Q: The target is a thioredoxin domain-containing protein from Betaproteobacteria.

Target sequence: MPDAAITAADHAVGPDTARVTVVEYGDFECEYCRMAYGAMKILMEHYGPQVRFVYRHYPMSHWHPSAEAAAECAEAAGAQQKFWQMYRLLHEKPEGLKPDALRHYAGMLGMDLDRYDQDMSGHAHLPHIRDDMRGATRWQVRGTPSFFVNGVVQDVTFGMERLQRAIDVALAA

Starting minibinder: QERRRRFREYVLFFLNLYKNFKLTDKQKRDVKEAFRDFFRSFGVEDVDEFKRVFGFDDDDDFFFDDVFLDLR

Co-folded model of the target and the binder:
């Protein structure tokens, strides 16, 4: 179960005591992930402490040339306790996702840029991203975004209504 | 074609949030920003053509007018 394997290495918002855990596998260059990002901000505020949100990487590098580097950038920020701030910038991507833009975002967040540069050039966080992708493969993720509510996959190919309904059902149980 | 259908359904979901949730001003801005980013990535410059191609009507004008104010 994707939510049963949540560890300290995962990035989560919301309390550990939340009755419902939502796991997303996402790609910062995916246009539908950008839409899901906007929707999740609204849904998480609506549900409040009842829902815990976990984000995992699934960079579709065959289709998205910047997606892996963006995921590495997010993890570099996470190593400096700035994951969720970088997560927002990478989805909103006001300057795009090319290397200069990614470094600019790190600067905007006040990150140690020498550490950032070492992380990116050495691919320090690629093992974490590869672990996320292996997990996604095990849970039969074939594209992004993919959502799980308490370990059950929700089809969001055609919008977020199924996800919203699944959260409501899980909260009512 | 499938890409256009996916876009339309996500747009409809955001419209539903905008119409039917009691959104704060911040939440309304978040919805509009996500929507504008989506439209910019799709290359939309003519909102009336977009509405016609994707099957939106005048009942949705309040949202599209508000979203597209900043694209000019």
């Amino acid at each position: 179960m994707p939510d049963a394997a949540i560890t300290a290495a995962d990035h989560a918002v919301g309390p550990d005591t939340a009755r419902v855990t939502v796991v997303e596998y996402g790609d910062f260059e995916c246009e539908y992930c950008r839409m899901a990002y906007g929707a999740m901000k609204i849904l998480m505020e609506h549900y409040g402490p009842q829902v815990r949100f976990v984000y995992r990487h699934y960079p579709m590098s065959h289709w998205h040339p910047s997606a892996e580097a963006a995921a590495e950038c997010a993890e570099a920020a996470g190593a400096q306790q700035k994951f969720w701030q970088m997560y927002r910038l990478l989805h909103e991507k006001p300057e795009g996702l090319k290397p200069d833009a990614l470094r600019h975002y790190a600067g905007m967040l006040g990150m140690d840029l020498d550490r950032y540069d070492q992380d990116m050039s050495g691919h320090a966080h690629l093992p974490h991203i590869r672990d996320d992708m292996r997990g996604a493969t095990r849970w039969q993720v074939r594209g992004t975004p993919s959502f799980f509510v308490n370990g059950v996959v929700q089809d969001v190919t055609f919008g977020m209504e199924r996800l919203q309904r699944a959260i409501d059902v899980a909260l009512a149980a | 074609q499938e890409r256009r259908r996916r876009f339309r359904e996500y747009v409809l979901f955001f419209l539903n949030l905008y119409k039917n949730f009691k959104l704060t001003d911040k939440q309304k801005r978040d919805v509009k920003e996500a929507f504008r980013d989506f439209f910019r990535s799709f290359g939309v410059e003519d909102v009336d053509e977009f509405k016609r191609v994707f099957g939106f009507d005048d009942d949705d004008d309040f949202f599209f007018d508000d979203v597209f104010l900043d694209l000019r």

A: Every structure and outcome here is computed, not measured in an assay.

Q: Is the binder's Phe21Leu variant predicted to be better than the starting design, our first incumbent?

A: No, it is predicted comparable. Leucine keeps this loop position's contact with target His46, so a ring seems dispensable. Binder Lys26 and Gln27 lose their polar links to target Glu45 without evident net cost.

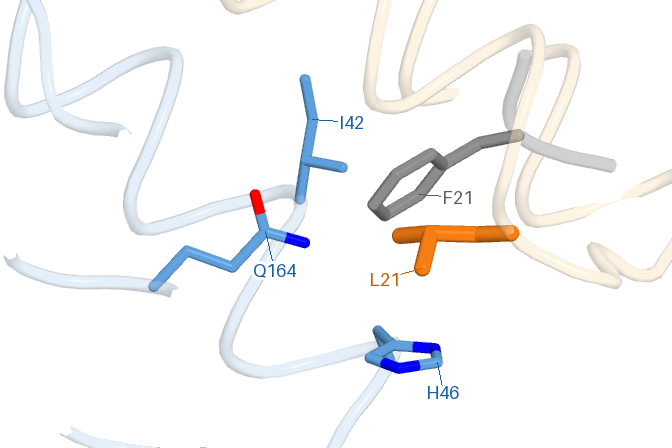
Phe21Leu (old side chain gray, new orange) is shown with target Ile42, His46 and Gln164 (blue). These views use one predicted model apiece and draw its polar contacts as dashes; the discussion ignores those that don't recur across predictions.

Q: Does Thr24Ser gain or lose affinity?

A: Neither; predicted affinity is conserved. Neither residue at this loop position steadily touches the target.

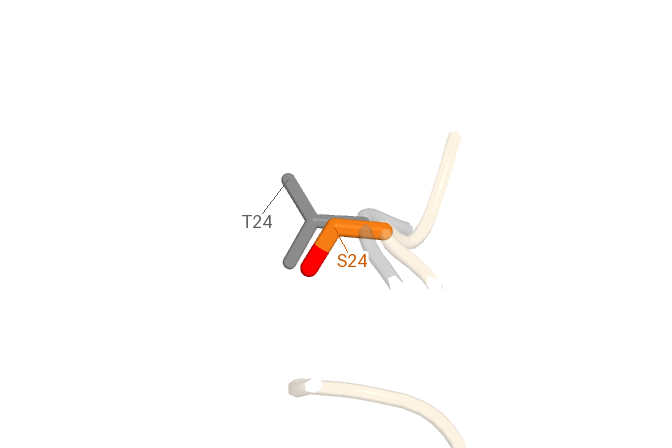
Thr24Ser is shown with no target residue close enough to draw.

Q: Does Phe21Leu with Val31Tyr enhance binding?

A: No, modelled binding is about the same. Leucine again meets target His46, while tyrosine in helix 2 takes over valine's contact with target Ile42. The extra bulk finds no new partner.

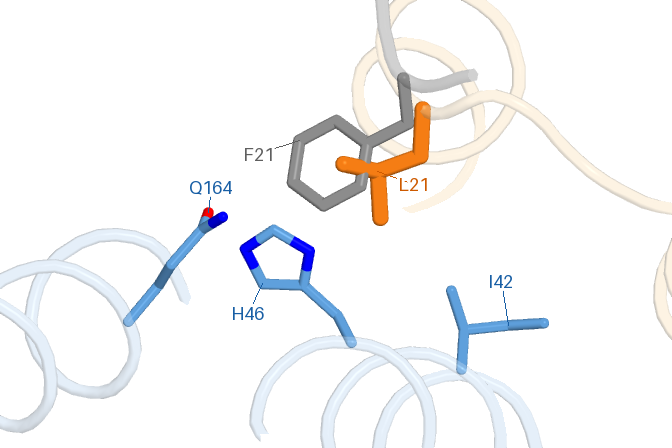
Phe21Leu is shown with target Ile42, His46 and Gln164.

Q: Is Phe21Val predicted to be the better binder?

A: No, it is predicted worse, and the binder cannot be placed reliably. Valine is shorter than phenylalanine or leucine and may fail to reach target His46.

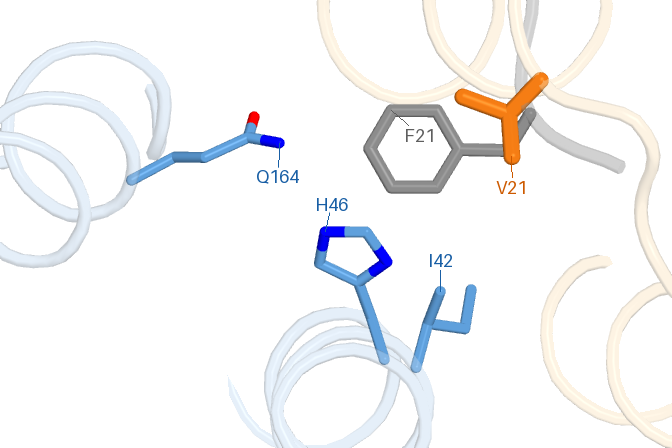
Phe21Val is shown with target Ile42, His46 and Gln164.

Q: Does Leu17Asn gain or lose affinity?

A: It loses predicted affinity, leaving the binding arrangement uncertain. This helix 1 leucine rests against target Ile42, and a polar amide is probably a poor partner for that hydrocarbon.

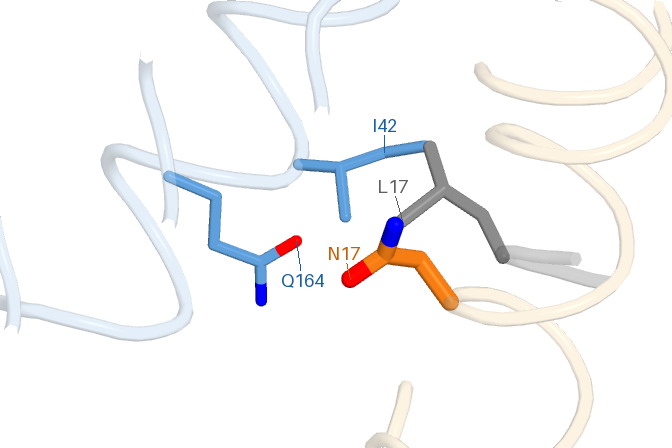
Leu17Asn is shown with target Ile42 and Gln164.

Q: Does Glu9Arg enhance binding?

A: No, computed binding is essentially unaltered. Both side chains lean from helix 1 onto target Phe158, so the sign of the charge apparently matters little.

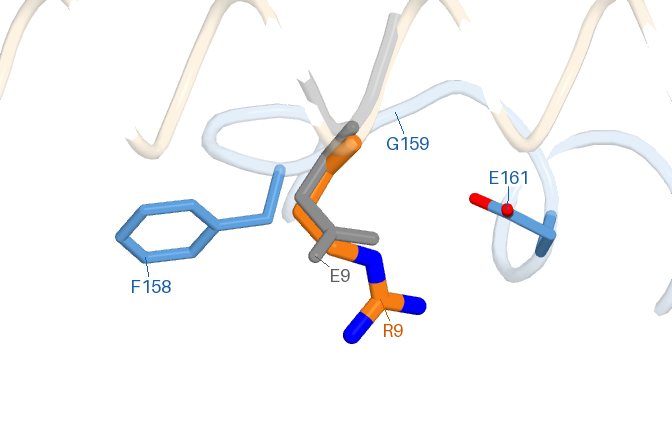
Glu9Arg is shown with target Phe158, Gly159 and Glu161.

Q: Is Arg3Tyr with Phe38Met predicted to be better?

A: No, it is predicted comparable. In helix 1, Arg3's salt bridge to target Glu31 gives way to a glancing contact with target Tyr32. In helix 2, methionine keeps phenylalanine's contact with target Met35, and binder Phe42 joins it. Opposing effects could be cancelling.

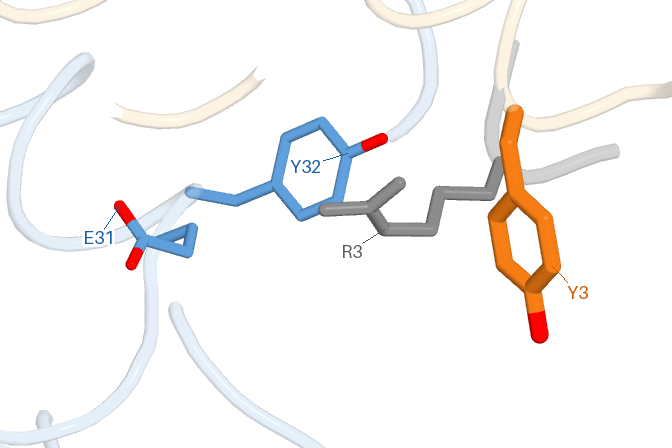
Arg3Tyr is shown with target Glu31 and Tyr32.

Q: Does Tyr10Arg gain or lose affinity?

A: It loses predicted affinity, with no dependable placement. From helix 1, Tyr10 nestles among target Tyr32, Met35, Phe158, Gly159 and Met160 and hydrogen-bonds to the target's Val156 backbone. Burying a charge in such a nonpolar pocket is probably costly.

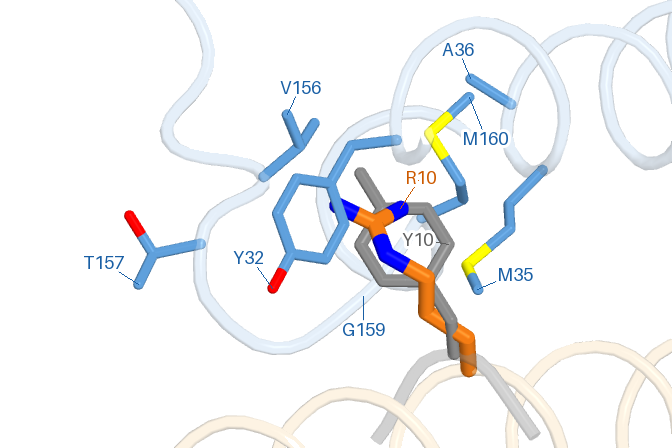
Tyr10Arg is shown with target residues including Tyr32, Met35, Val156 and Met160.

Q: Does Arg6Ile with Gln27Tyr enhance binding?

A: No, it reduces predicted binding, and the complex becomes uncertain. Arg6 in helix 1 lies against target Tyr32, Thr157 and Phe158, making a hydrogen bond to the Thr157 backbone that isoleucine's side chain cannot form. Gln27 in helix 2 hydrogen-bonds to target Glu45. Either mutation could be responsible.

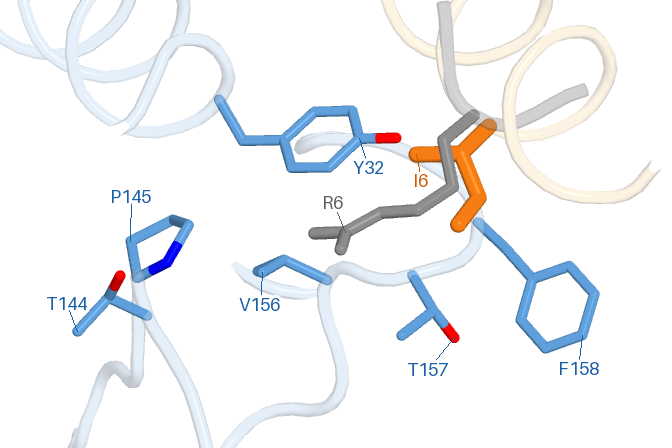
Arg6Ile is shown with target residues including Tyr32, Thr157 and Phe158.

Q: Is Glu2Leu predicted to be the better binder?

A: Yes, it is predicted better and becomes the incumbent. Both residues touch target Phe158 from the start of helix 1, but leucine likely suits that aromatic surface better than a carboxylate does. Binder Phe38 also gains contact with target Tyr32.

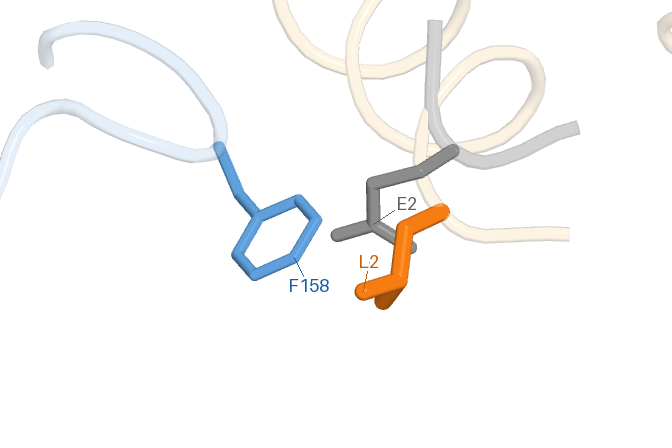
Glu2Leu is shown with target Phe158.

Q: On this incumbent, does Leu17Asn gain or lose affinity?

A: It loses a great deal of predicted affinity, and no trustworthy complex emerges. Leu2 apparently cannot compensate for removing the nonpolar partner of target Ile42.

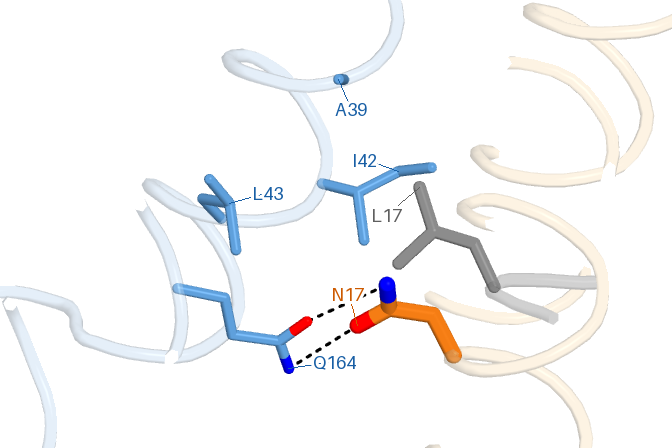
Leu17Asn is shown with target Ala39, Ile42, Leu43 and Gln164.

Q: Does Phe38Val enhance binding?

A: No, modelled binding holds about level. Valine gives up target Tyr32 but keeps target Met35, which binder Phe7 now also touches. This position seems to accept nonpolar side chains of various sizes.

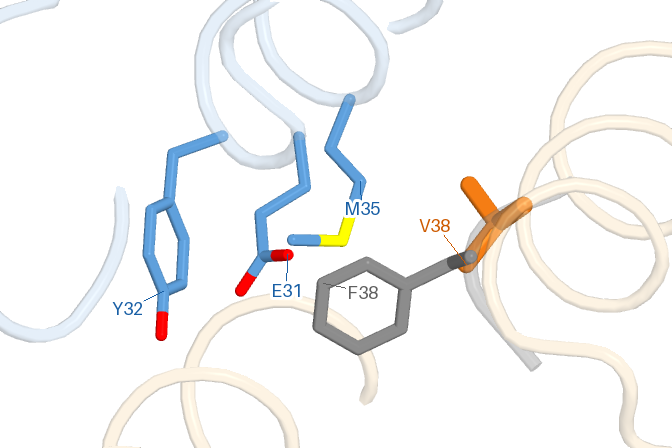
Phe38Val is shown with target Glu31, Tyr32 and Met35.

Q: Is Glu9Gly predicted to be better?

A: Yes, it is predicted better, and it joins Leu2 in the incumbent. Glutamate rested on target Phe158, whereas glycine only grazes target Phe158, Gly159 and Glu161. Since arginine made no difference, removing bulk may let the helix settle against this loop, though the contacts do not establish that.

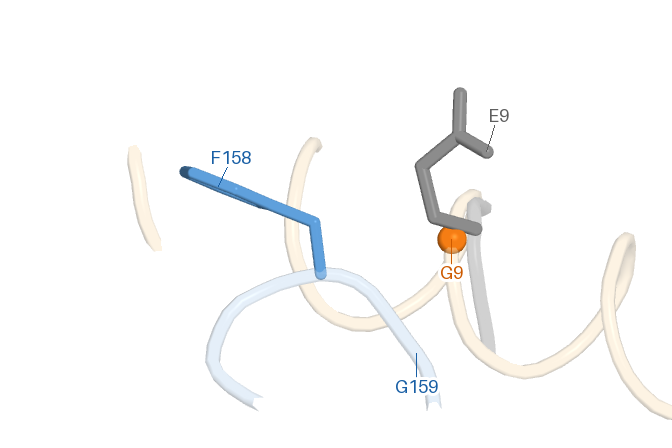
Glu9Gly is shown with target Phe158 and Gly159.

Q: Does Phe13Leu gain or lose affinity?

A: It loses predicted affinity. Leucine keeps this helix 1 position's contacts with target Ala39, Met160 and Glu161 but misses Gln164. Binder Arg6 and Tyr10 lose their hydrogen bonds to the target's Thr157 and Val156 backbone, with Tyr10 switching to the backbone of target Tyr32. A flat ring may help keep the helix seated.

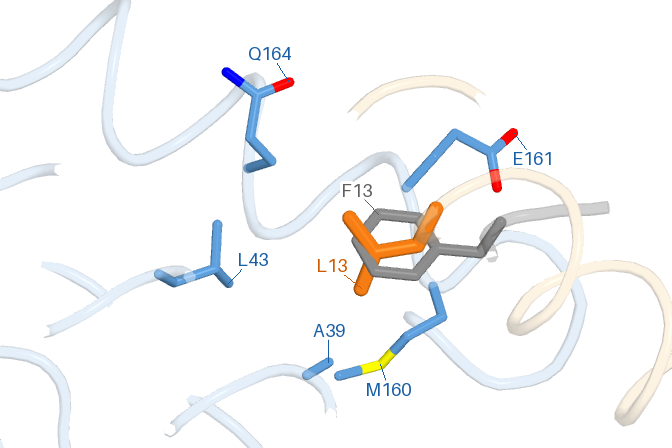
Phe13Leu is shown with target Ala39, Leu43, Met160, Glu161 and Gln164.

Q: Does Arg3Asn with Phe7Leu enhance binding?

A: No, computed binding is much the same. Position 3 loses its salt bridge to target Glu31 and its backbone hydrogen bond with target Tyr32, which it now merely brushes. Nearby in helix 1, position 7 skims that tyrosine before and after. The salt bridge again looks dispensable.

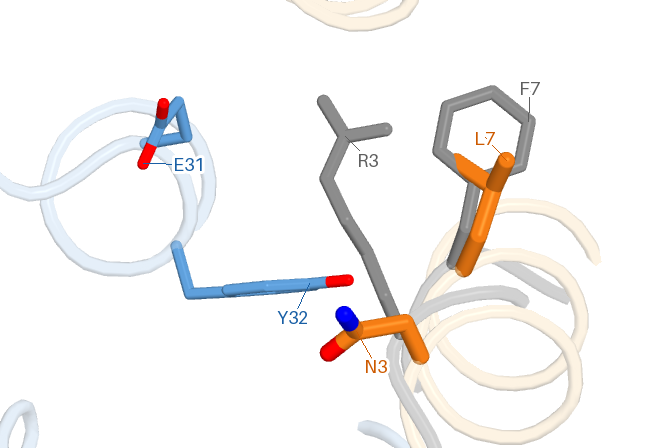
Arg3Asn and Phe7Leu are shown with target Glu31 and Tyr32.

Q: Is Asp30Tyr predicted to be the better binder?

A: Yes, it is predicted better and is carried forward. In helix 2, aspartate formed a salt bridge with target Lys41. Tyrosine lies against target Lys41 and Ile42 and hydrogen-bonds to target Glu45. Nonpolar contact plus a hydroxyl that suits the nearby acid plausibly outweighs the lost charge pair.

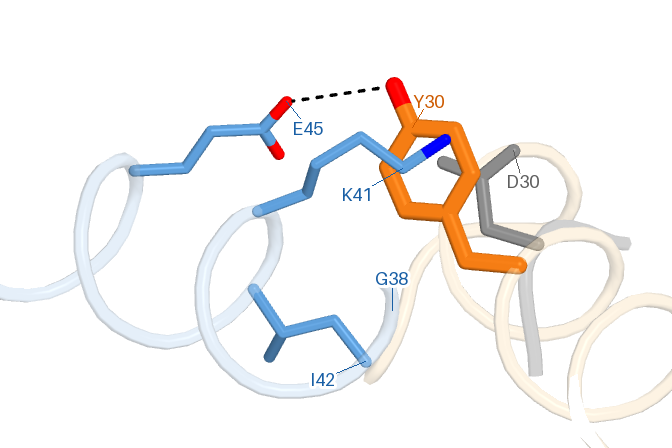
Asp30Tyr is shown with target Gly38, Lys41, Ile42 and Glu45.

Q: With Tyr30 present, does Leu17Asn gain or lose affinity?

A: It loses predicted affinity by a wide margin. Asparagine still touches target Ile42, but binder Tyr10 loses target Tyr32 and binder Phe14 shifts from target Met35 to Ile42. Touching Ile42 seems insufficient without nonpolar chemistry.

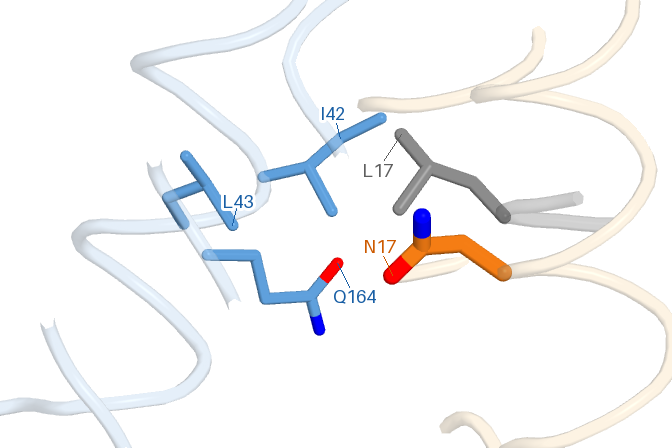
Leu17Asn is shown with target Ile42, Leu43 and Gln164.

Q: Does Phe13His with Phe21Trp enhance binding?

A: Yes, it enhances predicted binding, and both mutations enter the incumbent. Histidine retains a flat ring against target Met160 and Glu161. It gives up target Ala39 and a backbone hydrogen bond with Glu161, but hydrogen-bonds to target Gln164. Tryptophan keeps phenylalanine's current contacts with target Ile42, Leu43 and His46 and extends to Gln164. Neither mutation appears alone, so the credit cannot be divided.

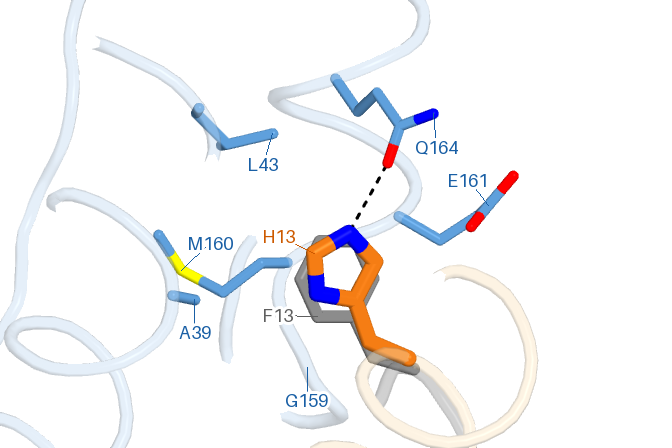
Phe13His is shown with target residues including Ala39, Met160, Glu161 and Gln164.

Q: Which design comes out best overall?

A: The one carrying Glu2Leu, Glu9Gly, Phe13His, Phe21Trp and Asp30Tyr. It is predicted to bind far better than the start, with a confidently modelled interface.

Final sequence: QLRRRRFRGYVLHFLNLYKNWKLTDKQKRYVKEAFRDFFRSFGVEDVDEFKRVFGFDDDDDFFFDDVFLDLR

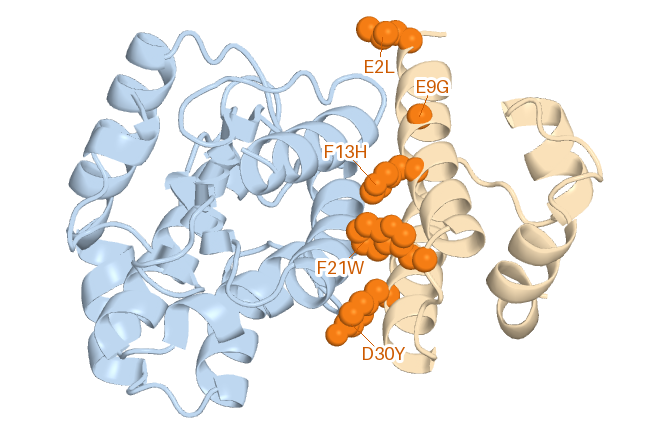
The final complex shows the target in pale blue, the binder in pale orange and the changed side chains as orange spheres.

Q: What does this target want from a binder?

A: The predictions favor nonpolar coverage of two adjoining areas, supported by hydrogen bonds. Around the target's Val156 to Met160 stretch, they favor binder Tyr10 in the pocket, leucine at position 2 against target Phe158, and glycine at 9. Binder Arg6 and Gln27 are worth keeping, although they are only changed together.

Around target Ile42, they favor binder Leu17, a tyrosine at 30 that reaches target Glu45, and a side chain at least as long as leucine at 21. Position 13 appears to prefer a ring, with His13 and Trp21 the best pairing seen. Binder positions 3, 7, 24, 31 and 38 tolerate the substitutions tried.

The predictions argue against arginine at 10, leucine at 13, valine at 21 and, most consistently, polar asparagine at 17.